# Walking the interface of an antibody Fv and a bacterial glycosylase-like protein

The starting design is an antibody Fv, a pair of heavy and light variable domains, modelled against a bacterial uracil-DNA glycosylase-like domain-containing protein. It meets the target mainly through its heavy-chain loops. All structures and binding effects here are computed estimates that experiments would have to confirm.

Target sequence: MGHKYEKRGAKRLHKKPSEPEIAACRPWLEAELDLIKPSIIVCLGATAAQALMGKEARVTRIRGQFLPHEAAEYITATIHPSALLRMPEEEKRHEEYRLFVEDLRKVKEKLS

Starting design: VH: EVQLVESGGGLVQPGGSLRLSCAASEFPISYFNMSWVRQAPGKGLEWVSVIKYTGDIYYADSVKGRFTISRDNSKNTLYLQMNSLRAEDTGVYYCARSNRGVLRYWGQGTLVTVSS VL: DIQMTQSPSSLSASVGDRVTITCQASQDVGYDVNWYQQKPGKAPKLLIFDASNLYTGVPSRFSASGSGTDFTFTISSLQPEDIATYYCHQSYSDIETFGQGTRLEIK

Predicted complex (target, then binder):
């Protein structure tokens, strides 16, 4: 059978021309990203980063950088916040929190 | 600057095979949907195939079963393996990078001629 | 496959004229129609994306509108450098299609 590919039952949601926006990335369906059309994607954690940038993607190598991508003008990554909550050592947890906030500050600056 | 450079075109007999390459620079090919678009002499554009950043692959009905799109992310190169070639496959083959489904960057094209 | 029927197939106009090209999709494609310009011997060049958005660096005399099945592309005041073939393109489906093209000449 020569069937055409259909996205989510052959229907696409239409989006108005929009302002720049940020999408915090978890495992996104392609159709959701096509609808939102974010200016910047921020991947939270390794699973999200690998879904969009491939299995070799590492948060530690990507964080602090802004890379081009199909789904947005820029993509970046940082740790998933839940990883902070699970860190047993308080000193390491506080340092990672500080780095996480710095990652997000850079995203805010990129939007300016 | 973003560049796409196609190669591998040439003269081939009907029933033959040819592999096209598209070397990409200044961006990781795996982050984008990458497409092949062809144009027969004096004719319009015909979309051929895409490999999406997700790895999903689609083909035009006219080439399905005969052509295979692939990529090598370590070489940052897109490929089109063309088998069982026919005279109607003759044309210039363009590599294109999309952004949000829109074909923004195009290579210069490589000519494929299928003739006895 | 979604067919894109483009009209006219060729067009001759004078410098300064308003030029209109239409494209009809065989089914609803939302706003996912893009317009390209191709000059002889060159690769296509994006002009307009998502039905109406002017791509960066494209002169403001180019515009487009439409949604669903009916799309229109306009050059408000034709210039000599606008001699080219113009294509509409739907990117709604994962199997994409182009219109057959409109060849534009200066009278």
């Amino acid at each position: 059978m020569g069937h055409k590919y259909e996205k989510r039952g052959a229907k696409r949601l239409h989006k108005k021309p929009s302002e720049p926006e940020i999408a915090a990335c978890r495992p996104w369906l392609e159709a959701e990203l096509d609808l939102i059309k974010p200016s910047i994607i921020v991947c939270l954690g390794a699973t999200a980063a690998q879904a969009l940038m491939g299995k070799e993607a590492r948060v530690t190598r990507i964080r602090g950088q802004f890379l081009p991508h199909e789904a947005a003008e820029y993509i970046t990554a940082t740790i998933h916040p839940s990883a902070l909550l699970r860190m047993p050592e308080e000193e390491k947890r506080h340092e990672e929190y500080r780095l996480f906030v710095e990652d997000l500050r850079k995203v805010k600056e990129k939007l300016s | 600057e973003v560049q796409l450079v196609e190669s591998g075109g040439g003269l081939v007999q009907p029933g033959g095979s040819l592999r096209l390459s598209c070397a990409a620079s200044e961006f990781p090919i795996s982050y984008f949907n990458m497409s092949w678009v062809r144009q027969a002499p004096g004719k319009g554009l015909e979309w051929v195939s895409v490999i999406k950043y997700t790895g999903d692959i689609y083909y035009a009905d006219s080439v399905k079963g005969r052509f295979t799109i692939s990529r090598d992310n370590s070489k940052n190169t897109l490929y089109l393996q063309m088998n069982s070639l026919r005279a109607e496959d003759t044309g210039v083959y363009y590599c294109a990078r999309s952004n949000r489904g829109v074909l923004r960057y195009w290579g210069q094209g490589t000519l494929v001629t299928v003739s006895s | 496959d979604i067919q894109m029927t483009q009209s006219p197939s060729s067009l001759s106009a004078s410098v300064g004229d308003r030029v209109t090209i239409t494209c009809q999709a065989s089914q609803d494609v939302g706003y996912d129609v893009n317009w390209y310009q191709q000059k002889p011997g060159k690769a296509p060049k994006l002009l307009i994306f998502d039905a109406s958005n002017l791509y960066t660096g494209v002169p403001s005399r180019f515009s487009a509108s439409g949604s669903g099945t009916d799309f229109t592309f306009t050059i408000s005041s034709l210039q000599p450098e606008d001699i080219a073939t113009y294509y509409c393109h739907q990117s709604y489906s994962d199997i994409e299609t182009f219109g057959q093209g409109t060849r534009l000449e200066i009278k």

Numbering runs sequentially along each chain, without an antibody numbering scheme.

In CDR-H1, heavy Y31 lies against target M53, L67 and H69, and heavy F32 against target P68, H69 and E70. Heavy Y31, N33, S98, N99, R100 and G101 all hydrogen-bond to target E70, often through backbone atoms. In CDR-H2, heavy Y53 rests on target L52, H69 and E70, while heavy K52 forms a salt bridge to target E30, with heavy D56 nearby. Light D50 pairs with target K37.

Each round makes one or two swaps in the reference, the best design so far.

## CDR-L1 and CDR-H1

Round 1 swaps V to H at light position 29. As far as predicted binding goes, the swap is neutral. The valine only grazes target H14, and the histidine holds no lasting contact. Although the pose shifts, there seems to be little here to lose. The reference stays.

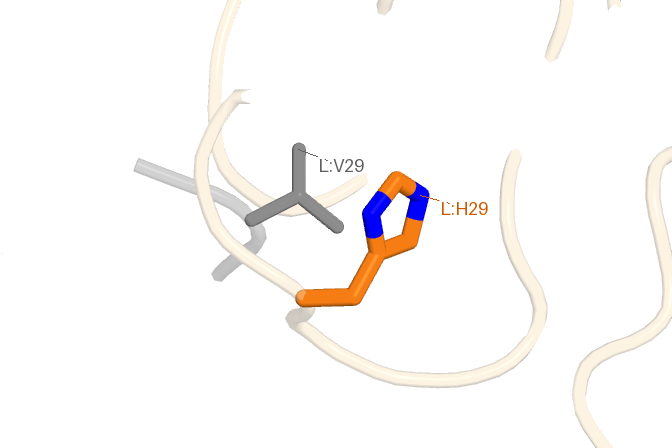
V to H at light position 29, with the old side chain gray and the new one orange; target residues, blue in these close-ups, are too distant to appear here. These views use one predicted model apiece and draw its polar contacts as dashes; the text counts only contacts that most of the models share.

Round 2 swaps F to L at heavy position 32, and computed binding is essentially unaltered. Leucine keeps the packing on target P68 and H69 but loses E70. The pose moves, bringing heavy P28 onto target P68, heavy T54 onto target R26, and heavy N99 into a hydrogen bond with the backbone of target A72. Target E30 loses both its salt bridge to heavy K52 and its like-charged neighbour, heavy D56. Gains and losses plausibly cancel, and the phenylalanine stays.

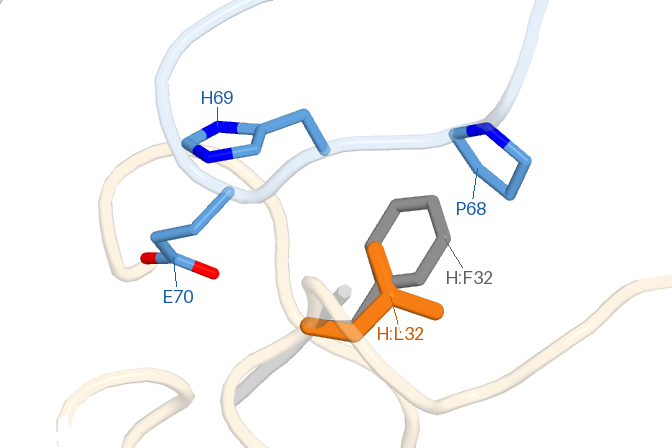
F to L at heavy position 32 beside target P68, H69 and E70, with the old binder laid onto the new pose.

## CDR-H2, CDR-H3 and the target's glutamates

Round 3 swaps D to S at heavy position 56. This variant is expected to bind more strongly than the reference. Aspartate puts a negative charge next to target E30, whereas serine offers that carboxylate a hydrogen bond. Trading repulsion for attraction is the likely benefit, though the pose also changes. Heavy S30 now bonds to the backbone of target M53, heavy Y53 reaches target A71, and the backbone of heavy T54 bonds to target R26. Light D50 loses its salt bridge to target K37. The serine is carried forward.

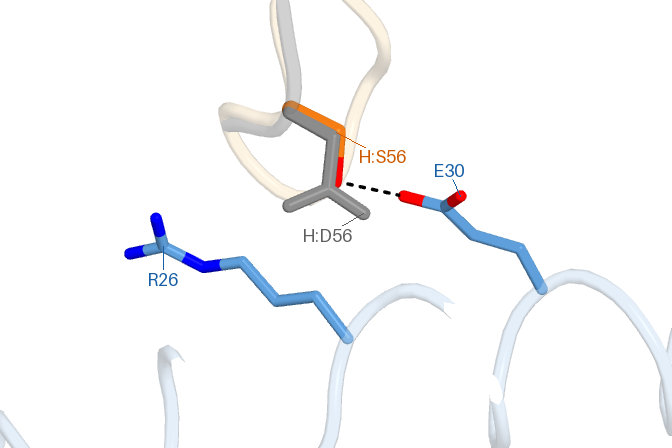
D to S at heavy position 56 beside target R26 and E30, with the old binder laid onto the new pose.

Round 4 combines S to H at heavy position 56 with R to N at heavy position 100. Modelled binding trails that of the reference. Histidine still hydrogen-bonds to target E30 and adds packing on R26, P27 and E30. Asparagine keeps the backbone bonds to target E70, but loses the arginine's bond to the target P38 backbone and its contact with A72. Its shorter reach may be the cost, but the swaps cannot be judged separately. Neither is kept.

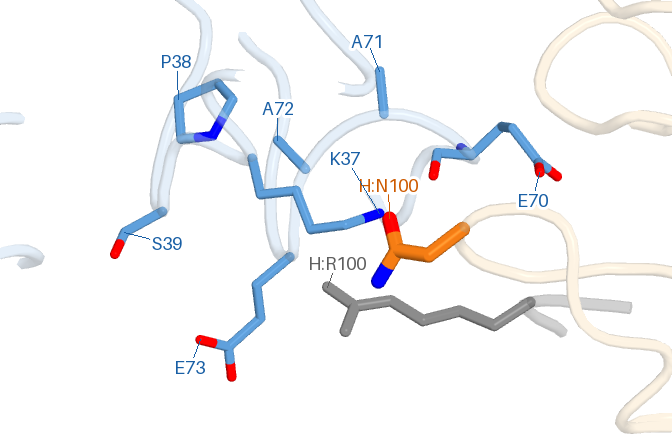
R to N at heavy position 100, with target K37 to S39 and E70 to E73.

Round 5 pairs N to R at heavy position 99 with D to N at light position 94. The prediction is an improvement on the reference. Heavy N99 by now only brushes target E70, whereas the longer arginine lies against E70 and E73, bringing positive charge to an acidic patch. The light-chain swap removes another negative charge from beside target E30 and leaves no stable contact. Either or both could be responsible, and both enter the reference.

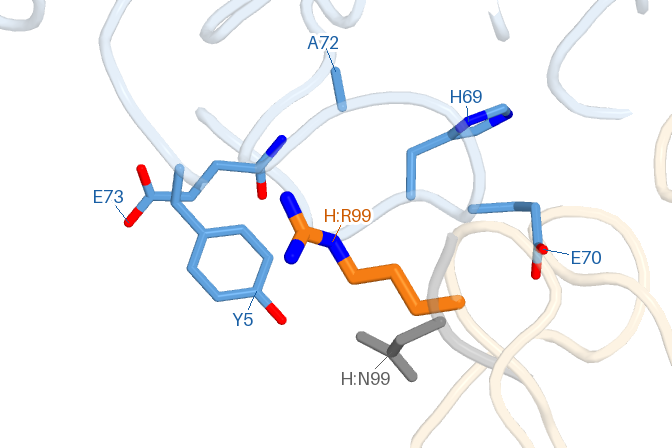
N to R at heavy position 99, with target Y5, H69, E70, A72 and E73.

Round 6 swaps K to N at heavy position 52, and the model reports impaired binding. Asparagine touches target E30 and hydrogen-bonds to it, but cannot replace the lysine's salt bridge. This suggests that the charge itself matters here, and the lysine stays.

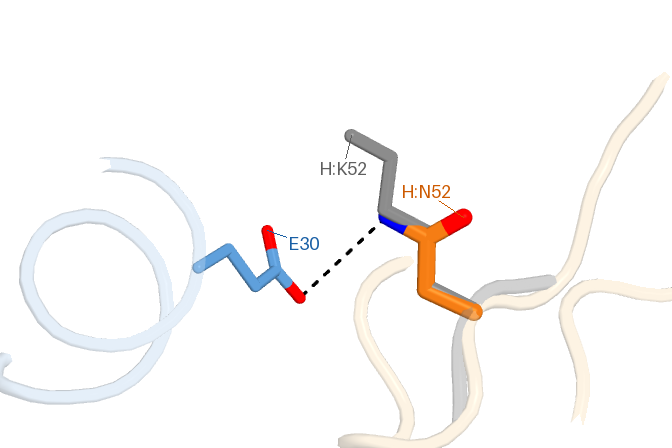
K to N at heavy position 52, with target E30.

Round 7 swaps S to D at heavy position 56 and F to W at light position 49. For predicted binding, the pair is detrimental. Aspartate again sets like charges together at target E30, in place of the serine's hydrogen bond. As the pose shifts, heavy Y53 leaves target A71 and heavy T54 loses its bond to target E30. Light position 49, in the framework, has no steady contact with either ring. Given round 3, the aspartate is the likelier cause, though an indirect effect of tryptophan remains possible. Both swaps are dropped.

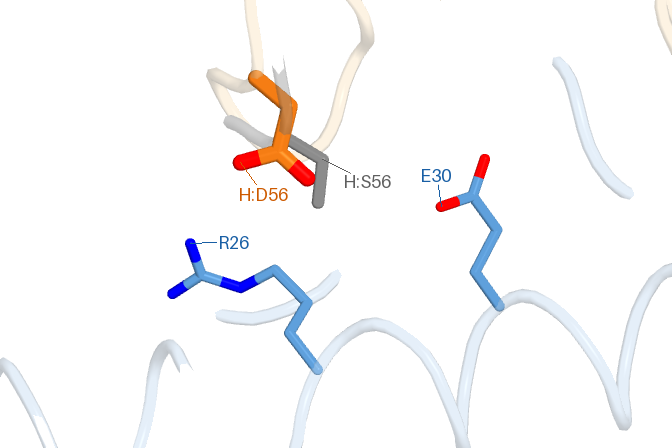
S to D at heavy position 56, with target R26 and E30.

## The first loop of each chain

Round 8 tries F to L at heavy position 32 on the current reference. Computed binding is far weaker. Leucine again keeps target P68 and H69, loses E70 and shifts the pose. Heavy P28 gains target P68, and heavy R99 gains packing on target A72 and a salt bridge to E73. Against this, heavy K52 loses its bridge to target E30, heavy S30 its bond to target M53, and heavy Y53 its contact with target A71.

The last two contacts arrived with round 3, which also removed the repulsion that the shift in round 2 relieved. The same swap therefore seems to have more to break and less to repair: a neutral result holds only for the background in which it is obtained. The phenylalanine stays.

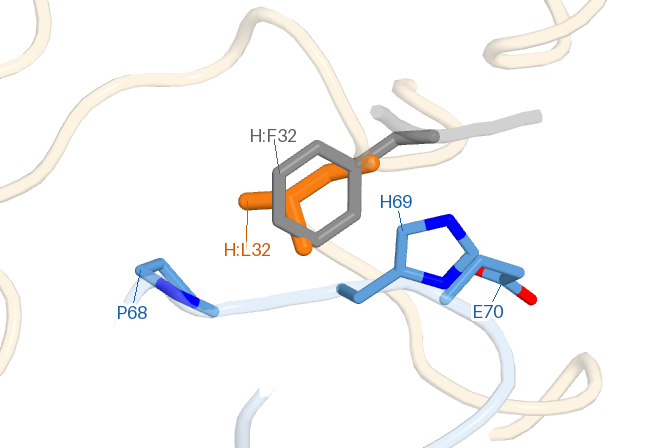
F to L at heavy position 32, with target P68, H69 and E70.

Round 9 swaps Y to E at light position 31. The variant is expected to bind on par with the reference, which stands. Neither residue holds a contact with the target, which probably explains why even a new charge goes unnoticed.

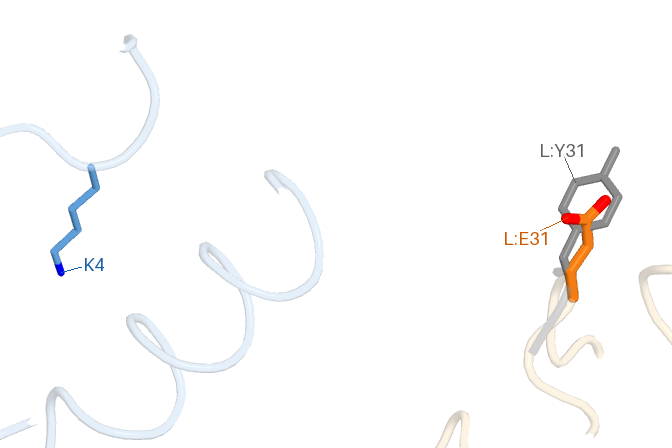
Y to E at light position 31, with target K4.

Round 10 swaps N to K at heavy position 33. Predicted binding falls behind that of the reference. Lysine preserves the backbone bond and the packing on target E70, and heavy K52 gains some packing on target E30, but the asparagine's side-chain hydrogen bond to target E70 disappears. No salt bridge replaces it. An opposite charge apparently needs the right geometry to be useful, and the asparagine stays.

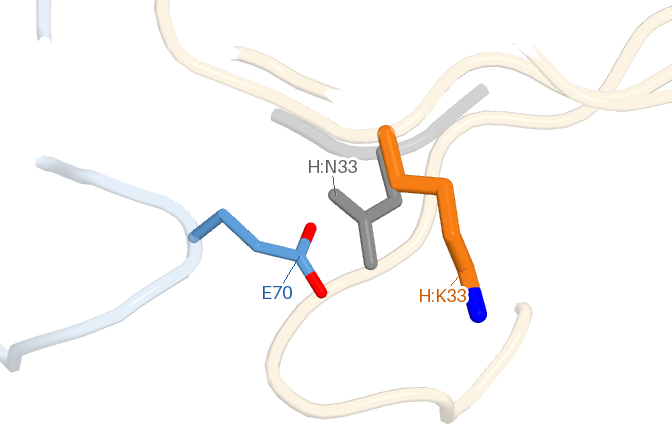
N to K at heavy position 33, with target E70.

## In and around CDR-H2 and CDR-L2

Round 11 swaps Y to I at heavy position 53 and T to F at heavy position 54. The prediction is a large regression from the reference. Tyrosine spans target L52, H69, E70 and A71, while isoleucine reaches only E70. Phenylalanine settles against target L29, E30 and L52, but the threonine's hydrogen bonds to target R26 and E30 are gone.

The pose shifts too. Heavy R99 gains target A72, but heavy K52 and S56 lose their bonds to target E30, and heavy S30 loses its bond to target M53. New hydrophobic contact seems a poor exchange for this polar network, although the blame cannot be divided between the swaps. Neither is kept.

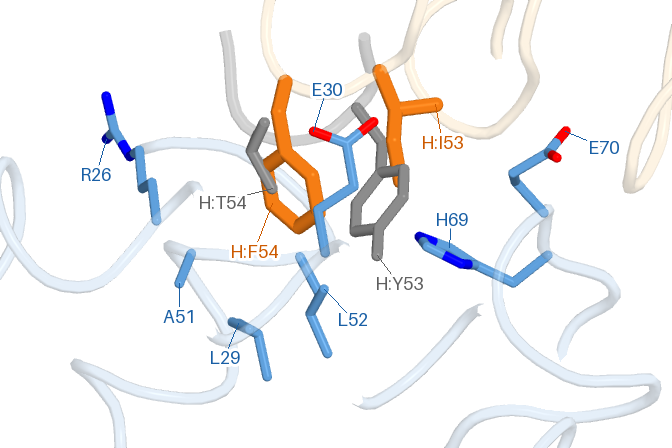
Y to I at heavy position 53 and T to F at heavy position 54, with target R26, L29, E30, A51, L52, H69 and E70.

Round 12 swaps D to T at light position 50, and the model finds binding about the same. The aspartate's salt bridge to target K37 was lost in round 3, and neither it nor threonine now engages the target consistently. The reference is unchanged.

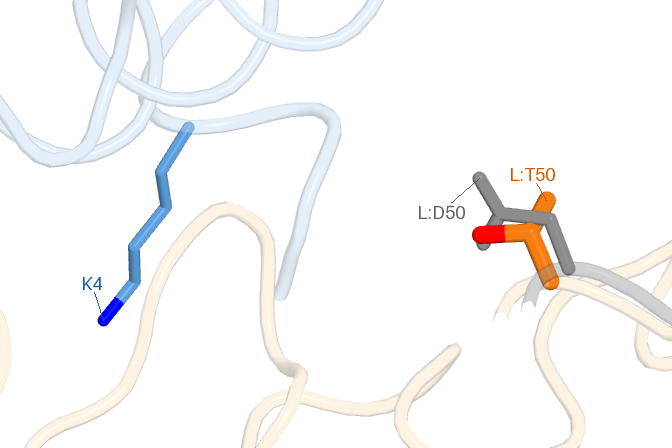
D to T at light position 50, with target K4.

Round 13 swaps G to E at heavy position 55, which is detrimental to predicted binding. Both residues merely skim target R26, so the contacts do not explain the result. Glycine may allow a loop shape that glutamate resists, or extra negative charge may be unwelcome in the loop facing target E30. The glycine stays.

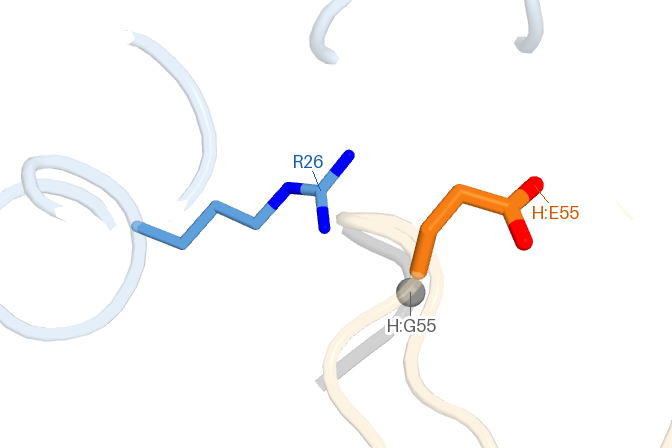
G to E at heavy position 55, with target R26.

Round 14 swaps F to S at light position 49. Computed binding hardly moves. Neither side chain makes a persistent target contact, consistent with a framework position that contributes little directly. The reference stands.

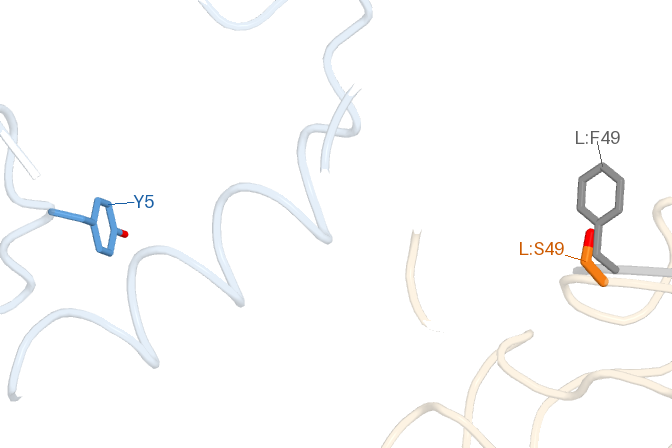
F to S at light position 49, with target Y5.

## CDR-H3 and the target helix

Round 15 swaps G to R at heavy position 101. This variant is expected to bind more tightly than the reference. Glycine offers only a backbone hydrogen bond to target E70. Arginine keeps that bond and extends to target D34, packing against it and forming a salt bridge. The gain probably comes from adding a charge pair while preserving the existing contact, and the swap is kept.

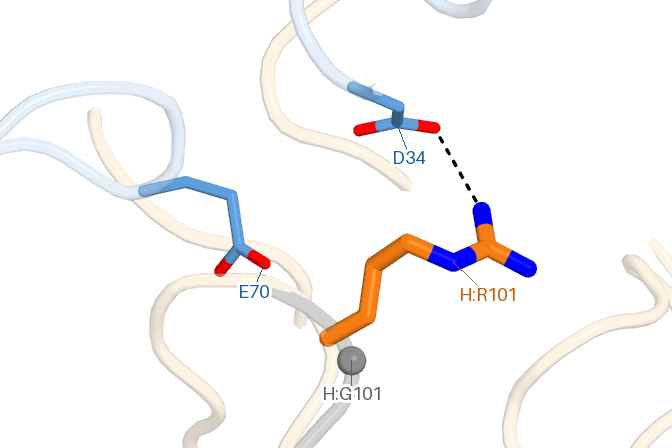
G to R at heavy position 101, with target D34 and E70.

## The whole interface

The best design overall is the one from round 15, predicted to bind far better than the start. It carries D to S at heavy position 56, N to R at heavy position 99, G to R at heavy position 101 and D to N at light position 94.

Final design: VH: EVQLVESGGGLVQPGGSLRLSCAASEFPISYFNMSWVRQAPGKGLEWVSVIKYTGSIYYADSVKGRFTISRDNSKNTLYLQMNSLRAEDTGVYYCARSRRRVLRYWGQGTLVTVSS VL: DIQMTQSPSSLSASVGDRVTITCQASQDVGYDVNWYQQKPGKAPKLLIFDASNLYTGVPSRFSASGSGTDFTFTISSLQPEDIATYYCHQSYSNIETFGQGTRLEIK

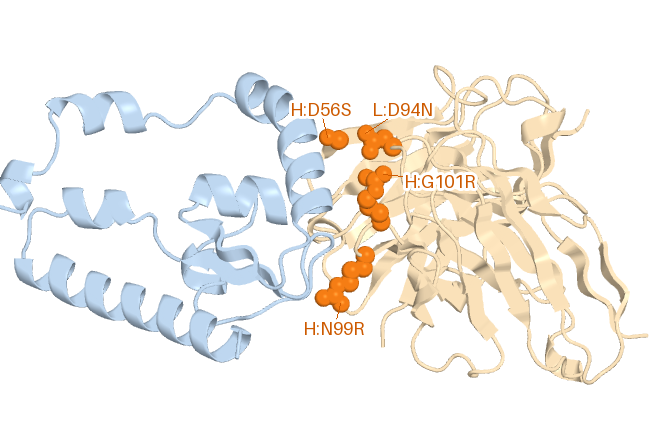
The final complex, with the target pale blue, the binder pale orange and the side chains that differ from the start as orange spheres.

The predictions favor a heavy chain that grips the target loop around E70 while complementing the acidic helix bearing E30 and D34. At the loop, they favor aromatic packing from heavy Y31, F32 and Y53, small hydrogen-bonding side chains at heavy N33 and S98, and the reach of heavy R99 and R100. Of these, only positions 32 and 33 are tested by single swaps. At the helix, they favor positive charges at heavy positions 52 and 101 and small hydroxyl side chains at heavy 54 and 56, with glycine between them.

The predictions disfavor acidic side chains near target E30, a lysine that displaces the hydrogen bond from heavy N33, and swaps of aromatic for aliphatic side chains that unsettle the pose. Light positions 29, 31, 49 and 50 show no predicted benefit from the swaps tried.